Side-chain substitutions in a minibinder against a PTS EIIA domain

A phenylalanine, preceded in the chain by a proline and a valine, marked the binding site on the PTS EIIA type-1 domain-containing protein from Bacillales. Methionines and several acidic residues shared this surface, which faced a helical minibinder of 84 residues. All structures and effects described here were predicted, and none came from measurement.

Target sequence: MFKKWFKKENKKQLDIYAPLSGKVFPLEEVPDPVFGQKMMGEGLAILPYDGQVFSPVDGEIVQVIKSKHAIGIRAHDGTEILIHVGLETVELKGEGFNVHIENGDTVKTGELIMTFDLEFIKQHAKDIITPIVITSSLNDTNKEYVVTDATEVKAADSILLTVKGQ

Starting binder: MSEAARRALENYRANPARFVSYLANFRGILEGMGERAKARLLKIVDLLERVLPDRPEAVAEMRELVERRDLDGFFELVARSKPQ

Computed backbone of the complex, before any changes:
């Protein structure tokens, strides 16, 4: 009999799925002095192919930014993720964005949480490159953040980043 | 600092009013962070020092406001610190 007298603590791992389909870039390549220097945390950027945004994890919506261009999500292990569509997109004042969720909503990986008009954002925002940032990473230094080496990702299918306990 | 981030900062230094408007982007995000916002705001003040080299007293006051956790005062001061 395979006796399990106590199950030792297995490594804790959270897979963060791509919230958008697109090309993947390191945060350092983002032309933005805050995101590009990881001042908001570890992560990657996606240059989106379309305007569909899906939840990257099972969790809770902790913040929909007033101008609708960014969503904060907390996973069940406490990892906090910011999806920030484009750069300087606060200036659009919500135009071009359609948010499907509210603060406090429970979401599942692959649930559609927002759409945006890709062509409108391309025309009015200077850059559509979209930072995906683990905002909890600045305060949670005991974890490892393993980014994909893929150059392209498919929303809700590709793993973008894995958070591992140390 | 990466070359992309350096170029973006130089563009903002050439147009500081645009950098001030850009920082409004982070207000809501930083409000959602609560206590964790302070470390990020101090780094943002370091960027403001580089973008507003002629406003050292304003930048010093910005740093004091961040140390006191006065987020409203910080963003108000940033907004009125645009160069002429």

In round 1, R40→H in helix 3 of the binder sent computed binding sharply up. The arginine had hydrogen-bonded to the backbone of target T135 and rested against L138. Histidine kept these contacts and also engaged target M40, through both packing and a hydrogen bond to its backbone. The compact ring probably suited a spot where backbone polar groups lay among hydrophobic side chains. This variant became the current lead.

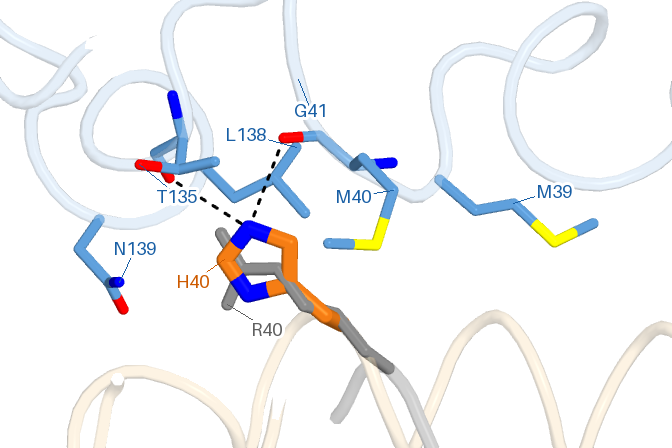
R40→H near target M40, T135 and L138, with the old side chain in gray, the new one in orange and target residues in blue. Only one of the repeated predictions is pictured each time, with dashes for its possible hydrogen bonds; some don't hold up in repeat predictions, and the text doesn't count them.

Round 2 tried Y12→I/F26→R, and computed binding fell steeply. Binder Y12 had touched target P33 and hydrogen-bonded to E88, while F26 in helix 2 had lain against target V34, F35 and M40. The variant could not be placed reliably on the target. A charge facing that hydrophobic patch was a plausible cause, although the loss of tyrosine may have contributed.

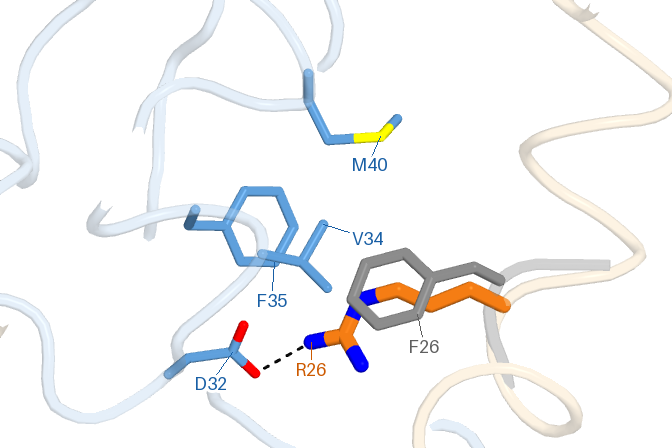
F26→R with target D32, V34, F35 and M40.

With F26→A alone, in round 3, computed binding again went far down. Once more no dependable binding arrangement emerged. Alanine added no charge, so removing the ring from the hydrophobic patch was apparently enough to undo the modelled interface.

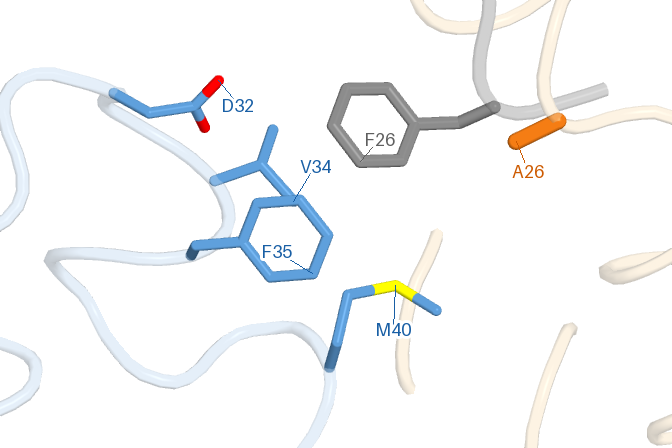
F26→A laid onto the earlier pose, beside target V34, F35 and M40.

Round 4 placed A5→R in helix 1, which lowered computed binding. The alanine had only grazed target Q37, whereas arginine reached target P31 and formed a salt bridge with D127. These seemingly favorable contacts did not explain the decline.

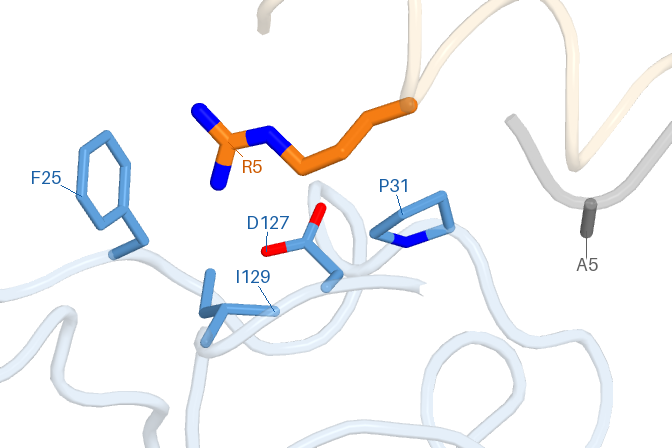
A5→R near target P31 and D127, with the old binder laid onto the new pose.

In round 5, A5→I/G28→P raised computed binding. Isoleucine spread its branched side chain over target E28, P33, G36 and Q37. In helix 2, proline retained the glycine's backbone hydrogen bond to target Q63 and added contact with I65. Either gain in packing could have been responsible, and both substitutions joined H40 in the current lead.

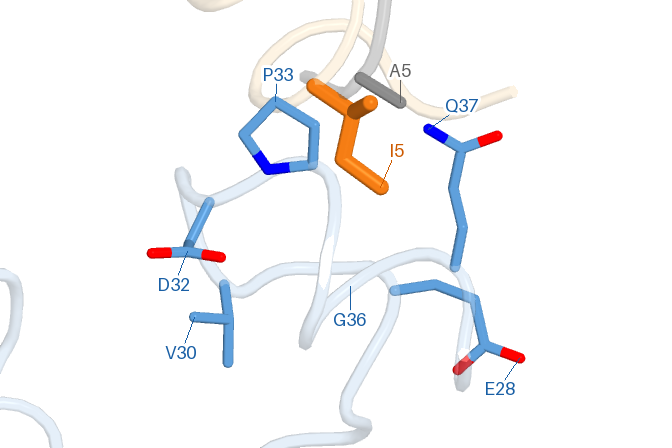
A5→I among target E28, P33, G36 and Q37.

Round 6 introduced A24→L/M33→L/A39→L, and computed binding went up. Binder position 24 had no lasting contact with the target before or after, and L33 lay against target T135 as the methionine had. Binder L39 extended the alanine's contact with target L138 to include N139. Fuller coverage there may have helped, but the effects were not separated. All three leucines were carried forward.

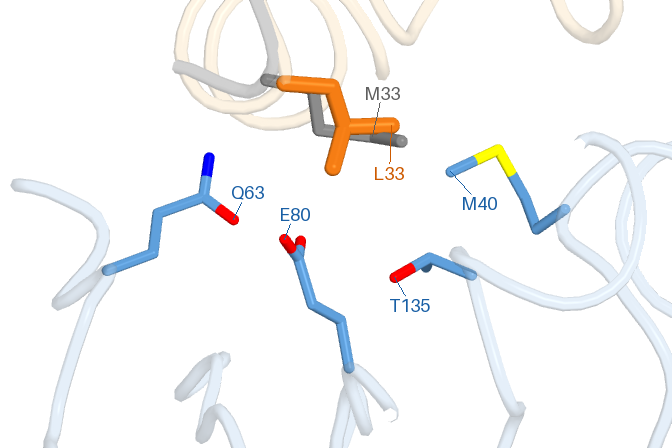
M33→L with target M40, Q63, E80 and T135.

The substitution in round 7, F26→I, brought computed binding down. In the current lead, phenylalanine contacted target V34 and F35, but isoleucine merely brushed V34. Hydrophobicity alone seemed insufficient, perhaps because the shorter, branched side chain lacked the ring's reach.

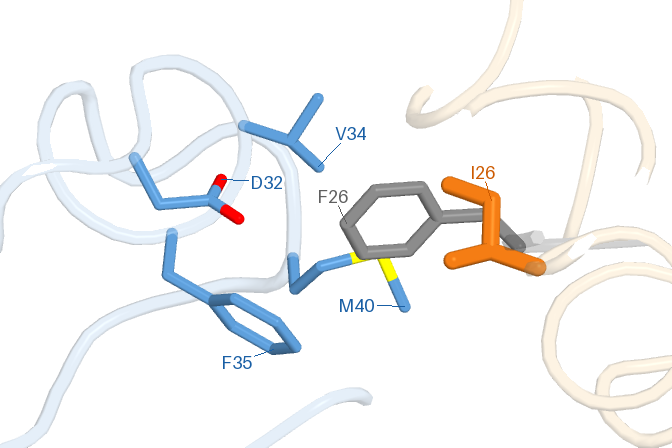
F26→I beside target V34, F35 and M40.

Round 8 combined L9→Y/L39→S, and computed binding dropped. Binder L9 had rested on target P33, which the larger tyrosine scarcely touched. Serine stayed against target L138 and replaced packing on N139 with a hydrogen bond. Poorer nonpolar contact at either position could have outweighed that new bond.

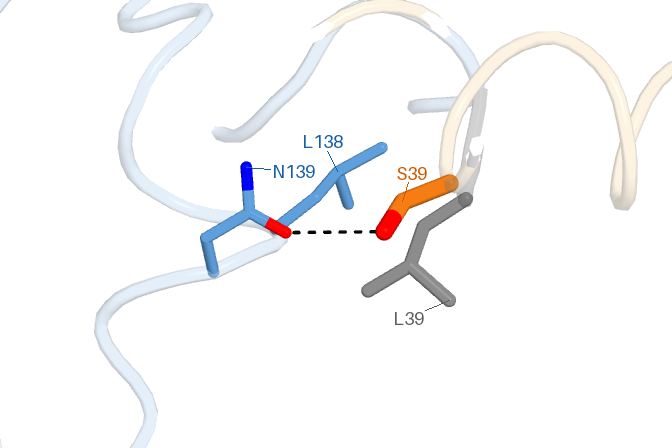
L39→S beside target L138 and N139.

In round 9, I29→D/L33→D/R36→D drove computed binding far down. Binder position 29 lost target I65, L82 and its backbone hydrogen bond to Q63, touching M40 instead. Position 33 lost target T135, and position 36 gave up a salt bridge with target E80 and a backbone hydrogen bond to N139. Carboxylates are costly to remove from water, and they probably suited neither the hydrophobic surface nor its acidic neighbor.

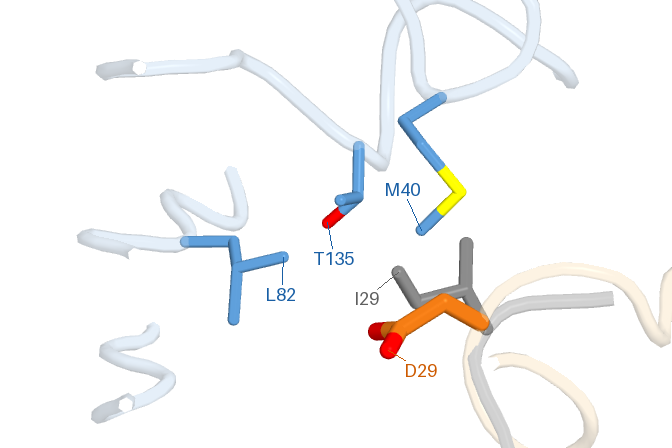
I29→D near target M40, L82 and T135, with the old binder laid onto the new pose.

Round 10 tested I29→F/H40→Y, with a large fall in computed binding. Phenylalanine still met target I65 and L82, and added M40, but the backbone bond to Q63 was gone. Tyrosine lay against target M39 and L138 without the histidine's hydrogen bonds to the M40 and T135 backbones. The larger rings may have preserved packing at the expense of hydrogen-bond geometry.

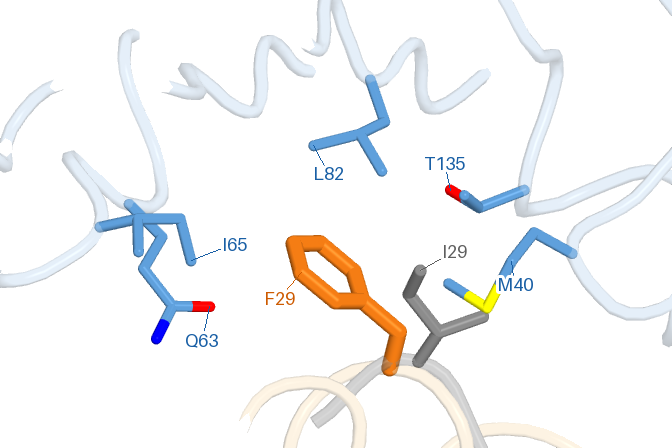
I29→F near target M40, Q63, I65 and L82, with the old binder laid onto the new pose.

After I29→G/H40→R/V59→I in round 11, computed binding went down sharply. Glycine left no side chain to cover target I65 and L82, and arginine contacted target M39 and L138 without the histidine's hydrogen bonds. Binder position 59, in helix 4, made no persistent target contact in either form. Reversing round 1 probably accounted for part of the loss, with the glycine a likely further cost.

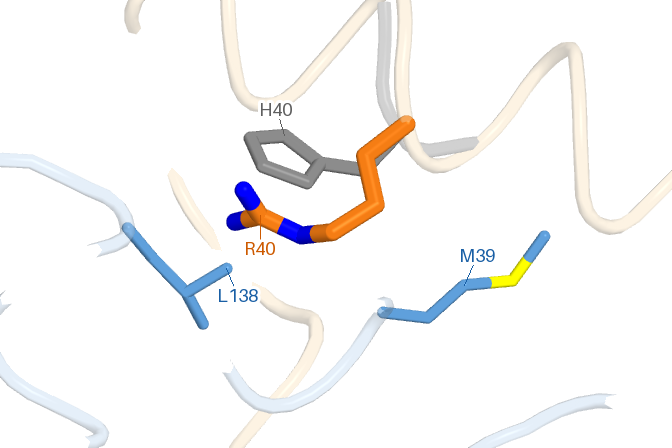
H40→R near target M39 and L138, with the old binder laid onto the new pose.

Round 12, L9→E/R18→E, left computed binding about level. Binder E9 maintained contact with target P33 and added a hydrogen bond to Q37, while E18 lost the arginine's salt bridges with target E88 and E91. Either those bridges contributed little or the substitutions offset each other. The current lead was retained.

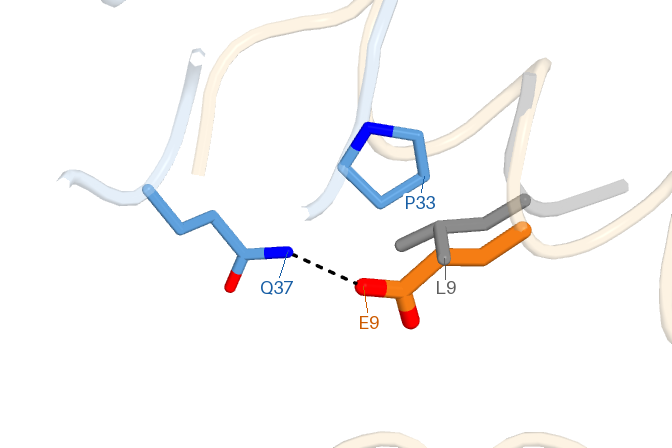
L9→E beside target P33 and Q37.

In round 13, R36→K/K43→R/L47→I took computed binding far down. Lysine kept the backbone hydrogen bond to target N139 but lost the salt bridge with E80. Binder R43 and I47 preserved their predecessors' contacts, adding a hydrogen bond to the target K38 backbone and packing on Q37, respectively. The missing bridge may have mattered, as may the loss of contact from binder A8 and Y22 to target P33. Chemically similar residues were thus not interchangeable as a set.

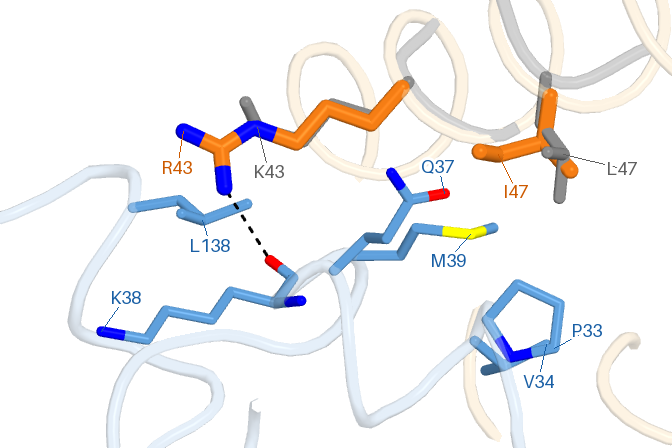
K43→R and L47→I with target P33, Q37, K38, M39 and L138.

Round 14 made R18→A/R36→A/L39→R, and computed binding dropped heavily. The alanines removed salt bridges to target E88, E91 and E80. The new arginine touched target L138 and hydrogen-bonded to its backbone, but lacked the leucine's packing on N139. As in rounds 9 and 13, a large decline accompanied the loss of binder R36, although that residue was never changed alone.

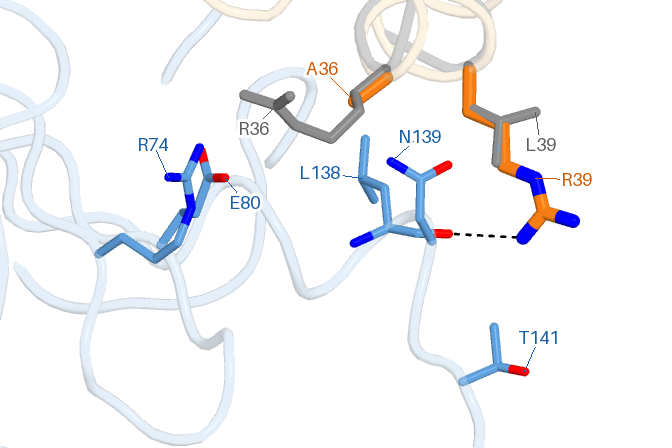
L39→R and R36→A with target R74, E80, L138 and N139.

With F26→L in round 15, computed binding went down. Leucine held on to target V34 but not F35. Like isoleucine, it seemed only a partial substitute for the broad aromatic ring.

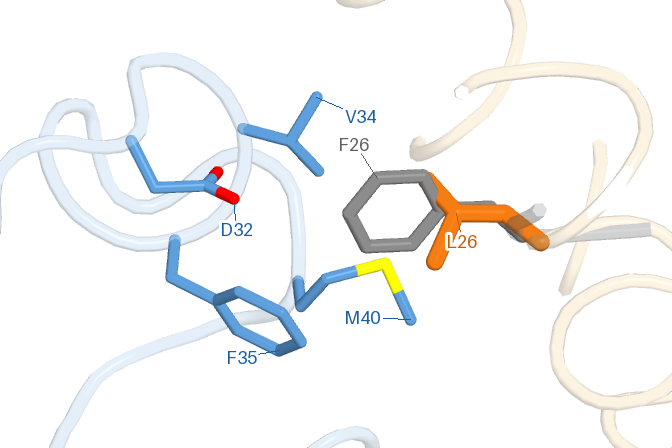
F26→L beside target V34, F35 and M40.

Round 16 tried L9→M, and computed binding declined. Both side chains lay against target P33, so the contacts offered no clear explanation.

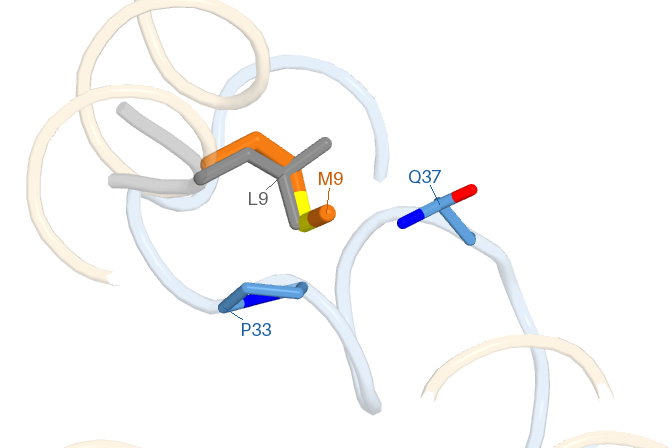
L9→M beside target P33 and Q37.

The best design was the lead from round 6, carrying A5→I/A24→L/G28→P/M33→L/A39→L/R40→H. Its computed binding stood far above that of the starting binder, and its interface was predicted with confidence.

Final binder: MSEAIRRALENYRANPARFVSYLLNFRPILEGLGERAKLHLLKIVDLLERVLPDRPEAVAEMRELVERRDLDGFFELVARSKPQ

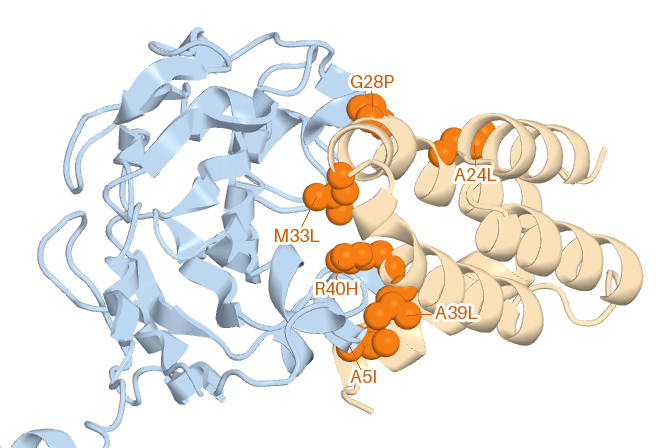
The final complex, with the target in pale blue, the binder in pale orange and side chains that differ from the start as orange spheres.

The predictions most clearly favored phenylalanine at binder position 26, against target V34 and F35, and histidine at position 40, hydrogen-bonded to the backbones of target M40 and T135. Combined substitutions gave less direct support for isoleucine at 29, over target I65 and L82, and arginine at 36, paired with target E80. Nonpolar side chains were also favored in groups: isoleucine at 5 with proline at 28, and leucines at 24, 33 and 39. Binder Y12 and Y22 supplied packing and hydrogen bonds around target P33, though their individual worth was untested.

The predictions disfavored smaller or aliphatic replacements at binder position 26, arginine at 5 or 40, methionine at 9, and aspartates across 29, 33 and 36. Overall, they preferred closely fitted hydrophobic side chains supported by hydrogen bonds to the target backbone, and extra bulk or a new salt bridge did not by itself ensure a computed gain.